# Fitting a nanobody to the sulfurtransferase TusA

A protein surface that mixes oily and charged side chains poses a chemical dilemma. Covering hydrocarbon is usually favorable, but stripping water from a nearby charge is costly unless the binder supplies a partner for it. The largely helical site considered here, on the sulfurtransferase TusA, is such a mixture: leucines, an isoleucine, a proline and a phenylalanine lie among lysines, an aspartate and neutral polar groups.

Target sequence: MSENIHTLDARGLNCPLPILKTKKAIAALAAGDILEVTSTDPGSVKDLDSFCSQTGHEMVSSEQLENGFFFRIRKV

Starting nanobody (VHH): QLQLVESGGGLVQAGGSMRLSCAASGSISDTVEGWHRQAPGKQRELVAAIEGGATFYDDSVKGRFTISRDNTKNTVYLQMNSLKVEDTAVYYCARYDESVEISIYWGQGTQVTVSS

Modelled complex:
Amino acid sequence: MSENIHTLDARGLNCPLPILKTKKAIAALAAGDILEVTSTDPGSVKDLDSFCSQTGHEMVSSEQLENGFFFRIRKV
Amino acid sequence: QLQLVESGGGLVQAGGSMRLSCAASGSISDTVEGWHRQAPGKQRELVAAIEGGATFYDDSVKGRFTISRDNTKNTVYLQMNSLKVEDTAVYYCARYDESVEISIYWGQGTQVTVSS
């Protein structure tokens, strides 16, 4: 059994687009899959955390990069 | 040209309910819309957004507000329940361009005042 890893590039997009696109992308995944999201809008940190809290998906990691943010979210 | 017209605002007592409407001059079936609000002296903040069947809510309104849409009427709604004085603001309807350089189309706003 393997966990598939999917990527979403949301760099350059501002609120609320990163969160909406994350929601659309994760809806297409199977339970256990990982969605890796890259963003540049600082608001995406709060928005993606709220998204995981609202849905029960797991925020596996949330990292600040040199020029943006990187998130790893597991579909539950 | 796109026009977004908000309606439904007004004065309401705390604990009350109100529904805002945003009529778009064109189709909303494949677009992204949301509601923002701006309280006096504050920056405009996202309240809720909708794209297709996907919705998002700010934590401050989760469980109290519901965003929805009726594609046949090209209208987006914000149902606001259990209103608090801190919900007092001008509420703006928005459409988001999904291009690399994002454009936001704003309505003119509708005032919501929640009295204690």

Every structure and outcome below is a computer model's judgment of the interface, and none is a laboratory measurement. Each mutant is compared with the reference, the best design up to that point. Residues are numbered sequentially along each chain, without an antibody scheme, and CDR1, CDR2 and CDR3 are the nanobody's variable loops.

## Mutant 1

Q: What does F56R, trading an aromatic ring in CDR2 for a positive charge, do?

A: It is expected to reduce affinity. Neither the starting design nor the mutant can be placed reliably on TusA, so contacts cannot say why. The starting design remains the reference.

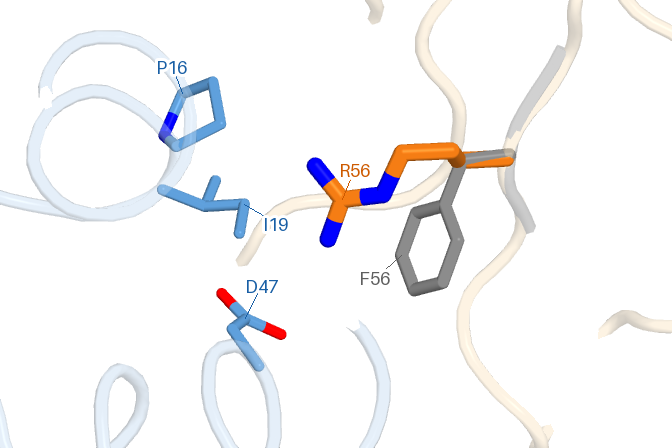
F56R near target Pro16, Ile19 and Asp47 (blue), with the old side chain (gray) overlaid on the pose of the new one (orange). Dashes in these pictures mark polar contacts in a single prediction; the discussion ignores those that don't recur across predictions.

## Mutant 2

Q: What about enlarging CDR2 with A49Y, A54Q and T55W while trimming CDR3 with I102V?

A: Predicted affinity is about the same. The added bulk leaves the binding geometry uncertain, and the mutations are not kept.

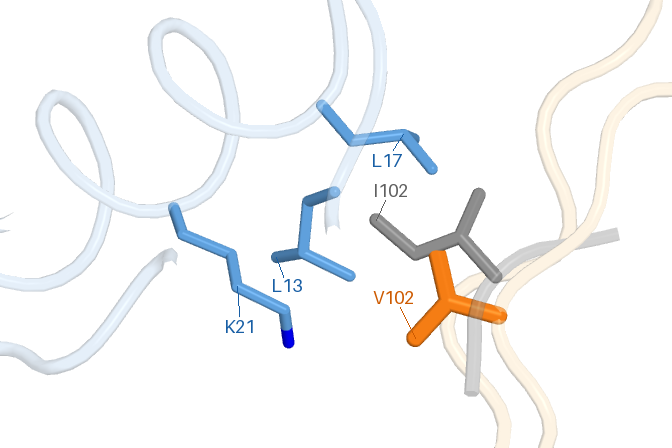
I102V near target Leu13, Leu17 and Lys21, with the old binder overlaid on the new pose.

## Mutant 3

Q: How does A49P in CDR2 fare alongside Y96F in CDR3?

A: Computed binding goes down. Proline restricts the backbone and phenylalanine lacks tyrosine's hydroxyl, but neither change can be singled out. Both are dropped.

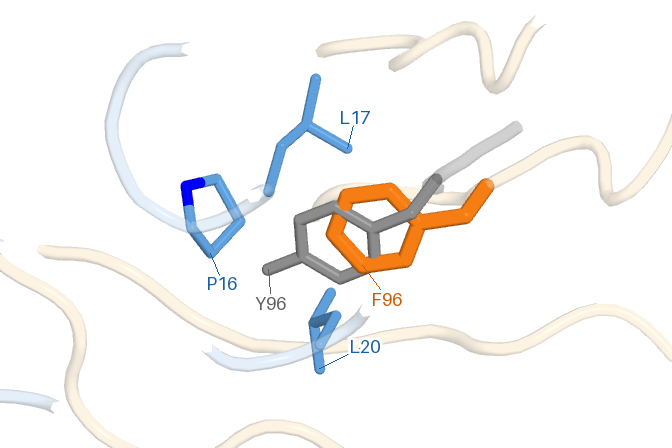
Y96F in an overlay beside target Pro16, Leu17 and Leu20.

## Mutant 4

Q: What if CDR2 takes A49R and I50M, and CDR3 takes Y96P and V100I?

A: This is expected to be a weaker binder, so the reference stays. It adds a charge and replaces a ring with proline, with no dependable structure to show which matters.

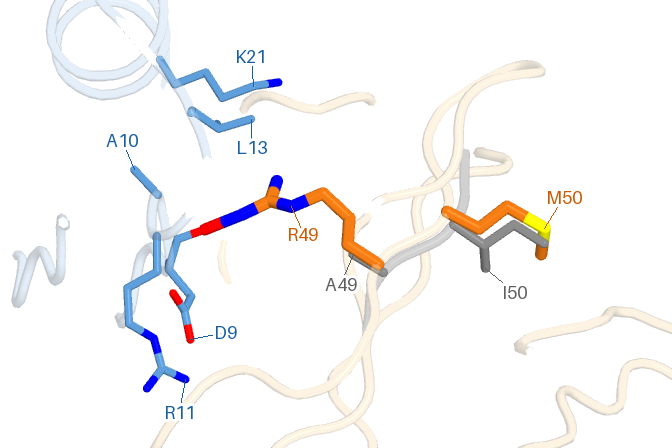
A49R and I50M in an overlay near target Asp9, Ala10, Arg11, Leu13 and Lys21.

## Mutant 5

Q: What comes of aromatic mutations in every loop, with V32F, I50Y, Y96F and E98W?

A: Predicted affinity is lower, and the set is discarded. Rings offer plenty of surface to bury, yet these give the nanobody no definite place on the target.

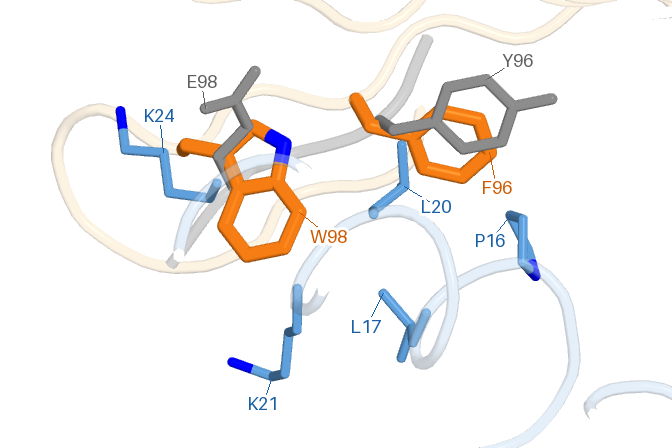
E98W and Y96F in an overlay with target Pro16, Leu17, Leu20, Lys21 and Lys24.

## Mutant 6

Q: How do the smaller, more polar side chains of T55S and F56H affect CDR2?

A: Computed binding is essentially unchanged. The complex is still too uncertain to interpret, and the reference stands.

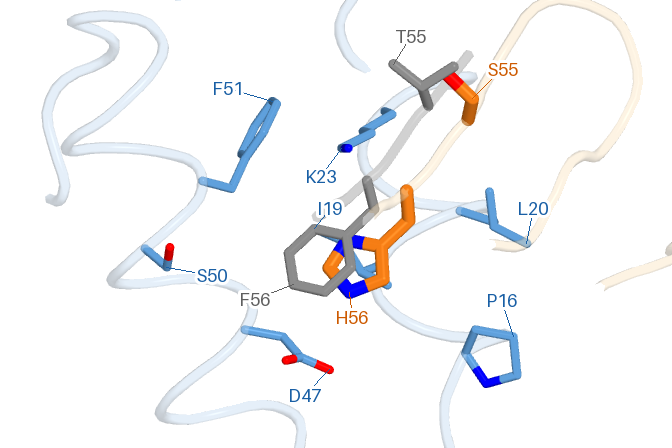
F56H and T55S near target Ile19, Asp47, Ser50 and Phe51.

## Mutant 7

Q: What happens when I50T, E51W, F56E and D58Y redistribute CDR2's charges and rings?

A: The combination is expected to reduce affinity and is left behind. There are no trustworthy contacts to explain it.

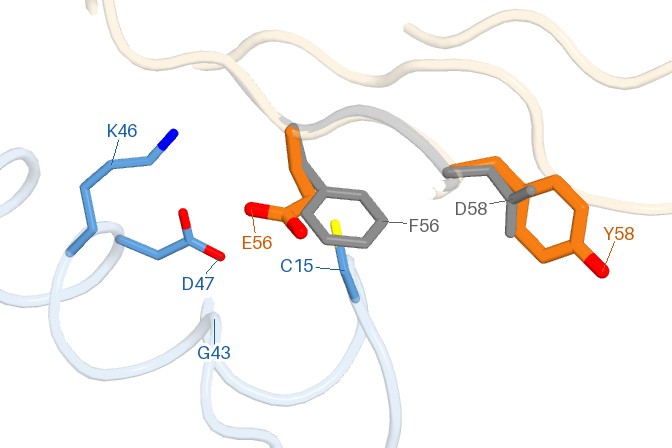
F56E and D58Y in an overlay near target Cys15, Gly43, Lys46 and Asp47.

## Mutant 8

Q: And E51W in CDR2 paired with Y96L in CDR3?

A: Predicted affinity is lower, so neither is kept. One loop gains a ring and the other loses one, while the nanobody's placement stays unresolved.

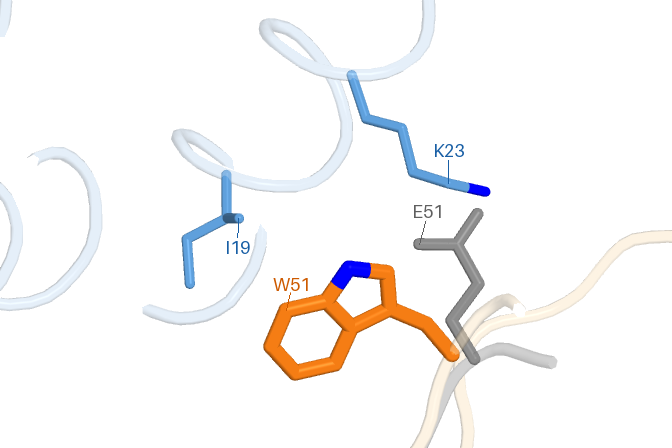
E51W in an overlay beside target Ile19 and Lys23.

## Mutant 9

Q: What is the effect of A54T, F56S and Y57H in CDR2, plus E98G in CDR3?

A: Computed binding goes down, and the starting design stays the reference. Lost aromatic surface may contribute, though no reliable structure supports that guess.

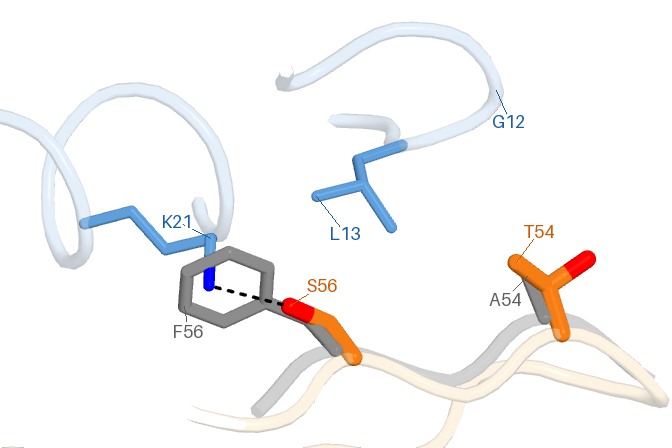
F56S and A54T in an overlay near target Gly12, Leu13 and Lys21.

## Mutant 10

Q: What do E51I and A54L, which put branched hydrocarbon side chains into CDR2, do?

A: They are expected to enhance affinity greatly. A well-defined complex appears for the first time. Binder Ile51 rests against target Ile19 and Leu20, while binder Leu54 nestles among target Lys23, Phe51, Gln54 and Thr55.

A glutamate would probably be costly to bury against those aliphatic residues, and an alanine may be too short to reach where leucine does. The mutations arrive together, so they share the credit. This mutant becomes the reference.

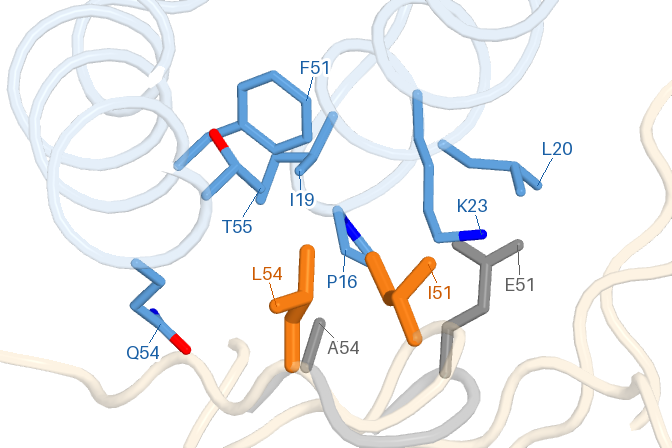
E51I and A54L in an overlay with target Ile19, Leu20, Lys23, Phe51, Gln54 and Thr55.

## Mutant 11

Q: How does the interface respond to larger side chains, V32W in CDR1 and A49V, G52S and F56Y in CDR2?

A: Predicted affinity is far lower, and the reference is unchanged. Binder Trp32 keeps valine's contact with target Leu20 and adds target Lys23, which binder Ser52, like the glycine, only grazes. But binder Val49 loses target Pro16, and binder Tyr56 loses target Phe51.

Elsewhere, binder Leu54 leaves target Phe51 and Thr55, and binder Glu98 leaves target Leu20. The bulk may disturb the nonpolar fit by more than a new salt bridge, from binder Asp59 to target Lys46, can repay.

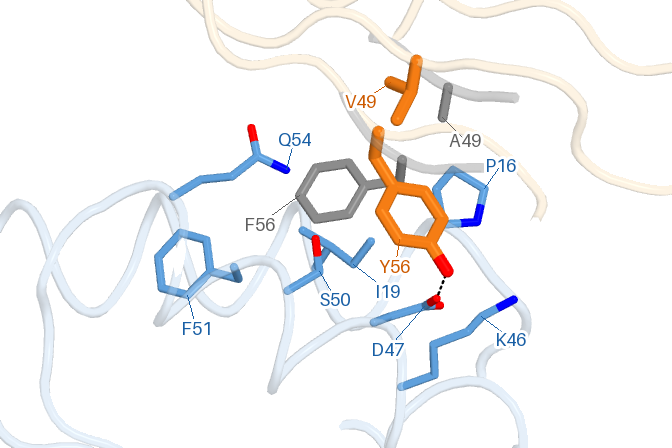
F56Y and A49V with target Pro16, Ile19, Ser50 and Phe51.

## Mutant 12

Q: What follows from V32P in CDR1, L54M and F56L in CDR2, and S99G in CDR3?

A: Computed binding holds roughly level, and the set is not adopted. Binder Pro32 meets target Leu20 as valine does, and binder Gly99 gains a backbone hydrogen bond to target Lys24. Binder Met54 gives up target Lys23 and Thr55, while binder Leu56 exchanges target Ser50 and Phe51 for Asp47.

Binder Ile51 also parts from target Ile19, and binder Glu98 from target Leu20. Gains and losses may be cancelling.

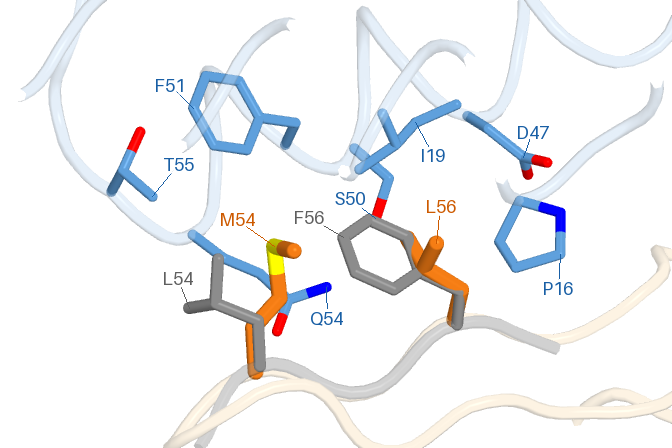
F56L and L54M among target Ile19, Asp47, Ser50, Phe51, Gln54 and Thr55.

## Mutant 13

Q: What does V32P in CDR1 do alone?

A: It is expected to enhance affinity, and it joins the reference. Valine and proline both lie against target Leu20, so the contacts do not explain the gain. Proline's ring limits backbone motion and may hold the loop in a suitable shape.

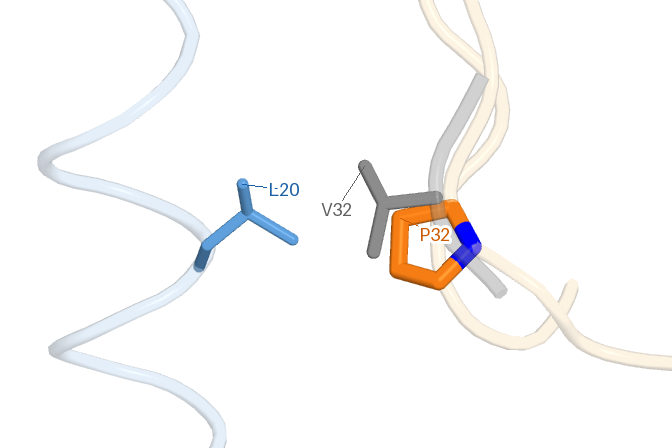
V32P beside target Leu20.

## Mutant 14

Q: What if CDR2 gains an acid through G52D and loses a ring through F56L?

A: The mutant is expected to be a weaker binder and is set aside. Binder Asp52 forms a salt bridge with target Lys23, which glycine only brushes. Binder Leu56, however, retains target Ile19 and Asp47 without the ring's reach to Ser50 and Phe51.

Binder Ile51 loses target Ile19, binder Leu54 loses target Thr55, and binder Tyr57 loses its backbone hydrogen bond to target Lys46. The charge pair apparently cannot offset all this.

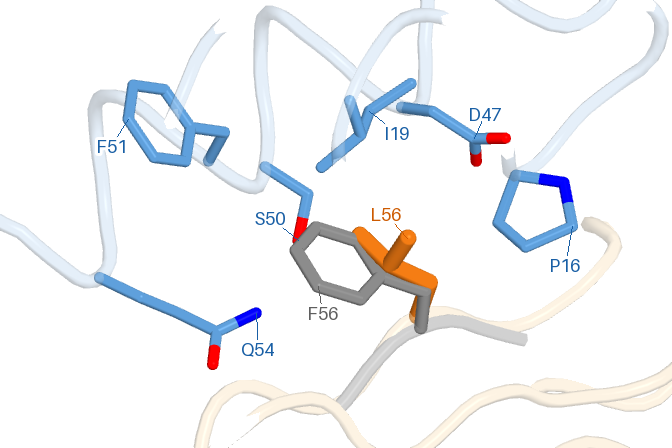
F56L with target Ile19, Asp47, Ser50 and Phe51.

## Mutant 15

Q: How does I51W, a large flat ring in place of a branched chain in CDR2, fare?

A: Computed binding goes down sharply, so isoleucine stays. Binder Trp51 still touches target Leu20 but trades Ile19 for Lys23, and binder Phe56 loses target Asp47. Both side chains are hydrophobic, which suggests that shape matters here: isoleucine seems to fit the target's aliphatic pair more closely.

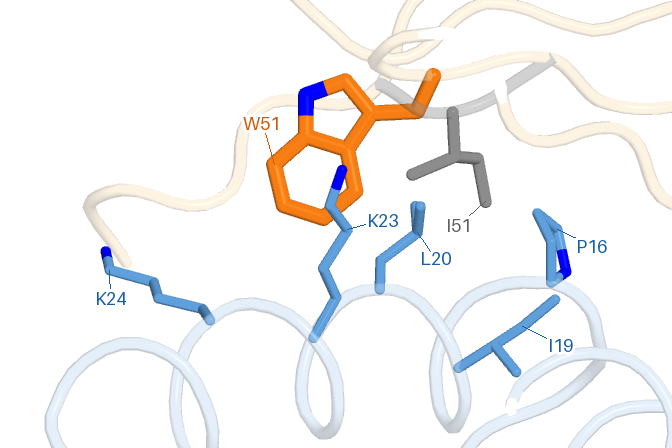
I51W near target Ile19, Leu20 and Lys23.

## Mutant 16

Q: What about F56W, which enlarges an existing CDR2 ring?

A: It is expected to reduce affinity greatly and is not kept. Binder Trp56 holds on to target Ile19, Asp47 and Phe51 and adds a hydrogen bond to the Asp47 backbone, but loses target Ser50.

Its neighbors also suffer. Binder Leu54 comes away from target Phe51 and Thr55, and binder Tyr57 loses its backbone hydrogen bond to target Lys46. The larger ring probably displaces the surrounding loop.

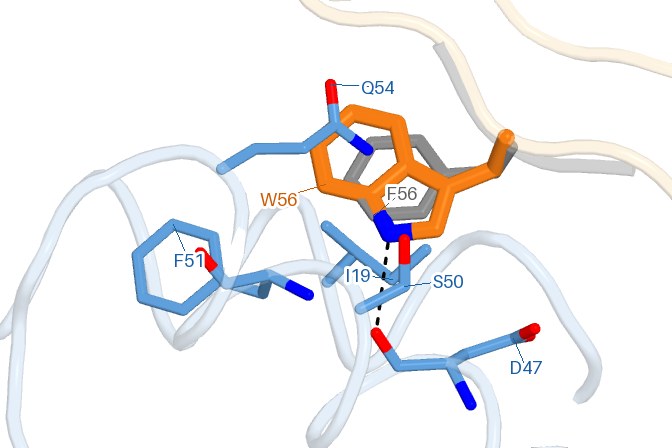
F56W among target Ile19, Asp47, Ser50, Phe51 and Gln54.

## Mutant 17

Q: And F56I, a smaller aliphatic side chain at the same spot?

A: Predicted affinity is much lower, and phenylalanine remains. Like leucine, binder Ile56 reaches target Ile19 and Asp47 but misses Ser50 and Phe51. Taken with the tryptophan result, this suggests a space that suits phenylalanine's size and flat shape.

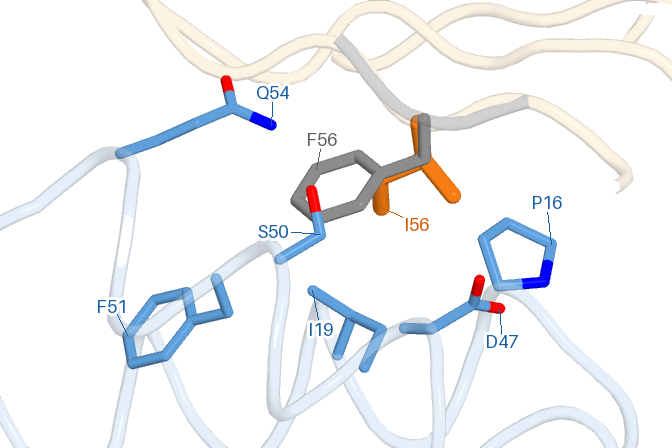
F56I facing target Ile19, Asp47, Ser50 and Phe51.

## Mutant 18

Q: What do the polar replacements T55S, Y57E and D58Q in CDR2 and Y96Q in CDR3 bring?

A: This is expected to be a far weaker binder, and the reference holds. In the reference, binder Thr55 and Tyr57 make backbone hydrogen bonds to target Gln54 and Lys46 respectively, binder Asp58 skims that lysine, and binder Tyr96 covers target Pro16 and Leu20.

The mutant no longer has a dependable position on TusA. Removing the tyrosines is a plausible cause, although no mutation is isolated.

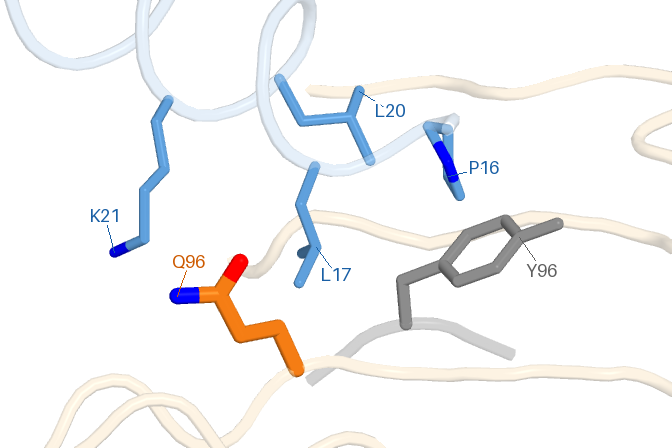
Y96Q near target Pro16, Leu17, Leu20 and Lys21.

## Mutant 19

Q: What results from T55L in CDR2 with E98L, I102D and I104V in CDR3?

A: Predicted affinity is higher, and all four enter the reference. Binder Leu55 preserves the hydrogen bond to target Gln54, as a backbone interaction can. Binder Leu98 lies along target Leu20 and Lys21, replacing glutamate's backbone hydrogen bond to target Lys24. Binder Asp102 gives up isoleucine's contacts with target Leu17 and Lys21, but binder Ser103 and Val104 now settle onto that leucine, which the old Ile104 hardly reaches.

Binder Ile51 also gains target Pro16, while binder Phe56 loses target Asp47. Better coverage of nonpolar surface may explain the gain, which belongs to the set as a whole.

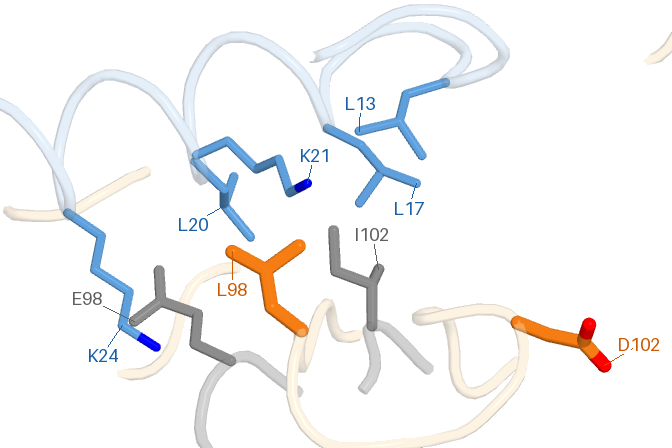
E98L and I102D with target Leu13, Leu17, Leu20, Lys21 and Lys24.

## What TusA wants from a binder

Mutant 19 is the best design overall. It carries V32P, E51I, A54L, T55L, E98L, I102D and I104V, has a confidently modelled interface, and is expected to be a far stronger binder than the start.

Final sequence: QLQLVESGGGLVQAGGSMRLSCAASGSISDTPEGWHRQAPGKQRELVAAIIGGLLFYDDSVKGRFTISRDNTKNTVYLQMNSLKVEDTAVYYCARYDLSVEDSVYWGQGTQVTVSS

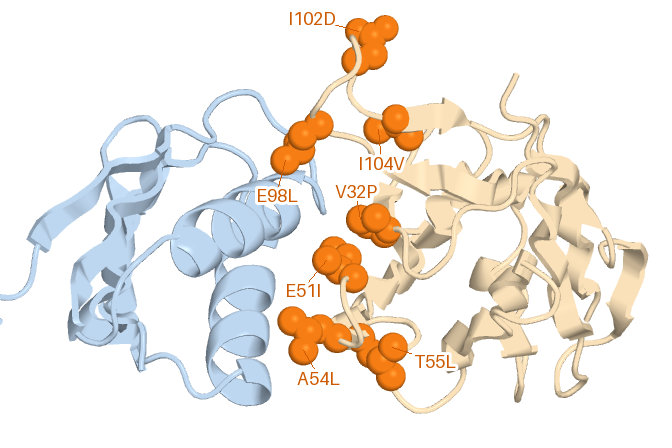
The final complex, with TusA in pale blue, the nanobody in pale orange and side chains that differ from the start as orange spheres.

The predictions favor close nonpolar coverage of target Pro16, Leu17, Ile19 and Leu20. Binder Ile51 supplies a branched aliphatic side chain, supported by Pro32 in CDR1, a small Ala49 in CDR2, and Tyr96, Leu98, Ser103 and Val104 in CDR3. From the framework, binder Leu46 meets target Cys15 and Pro16, and binder Asp59 touches target Lys46.

Around target Phe51, they favor leucine at binder position 54, next to a backbone hydrogen bond from position 55 to target Gln54. At binder position 56 they favor phenylalanine, which spans target Ile19, Ser50 and Phe51.

The clearest things to avoid are tryptophan at binder position 51 or 56 and isoleucine at 56, each predicted to be very costly alone. Combined mutations also caution against making binder Tyr57 and Tyr96 more polar, or accepting a salt bridge at the expense of packing. Above all, the predictions favor hydrophobic side chains that fill the available space without dislodging their neighbors.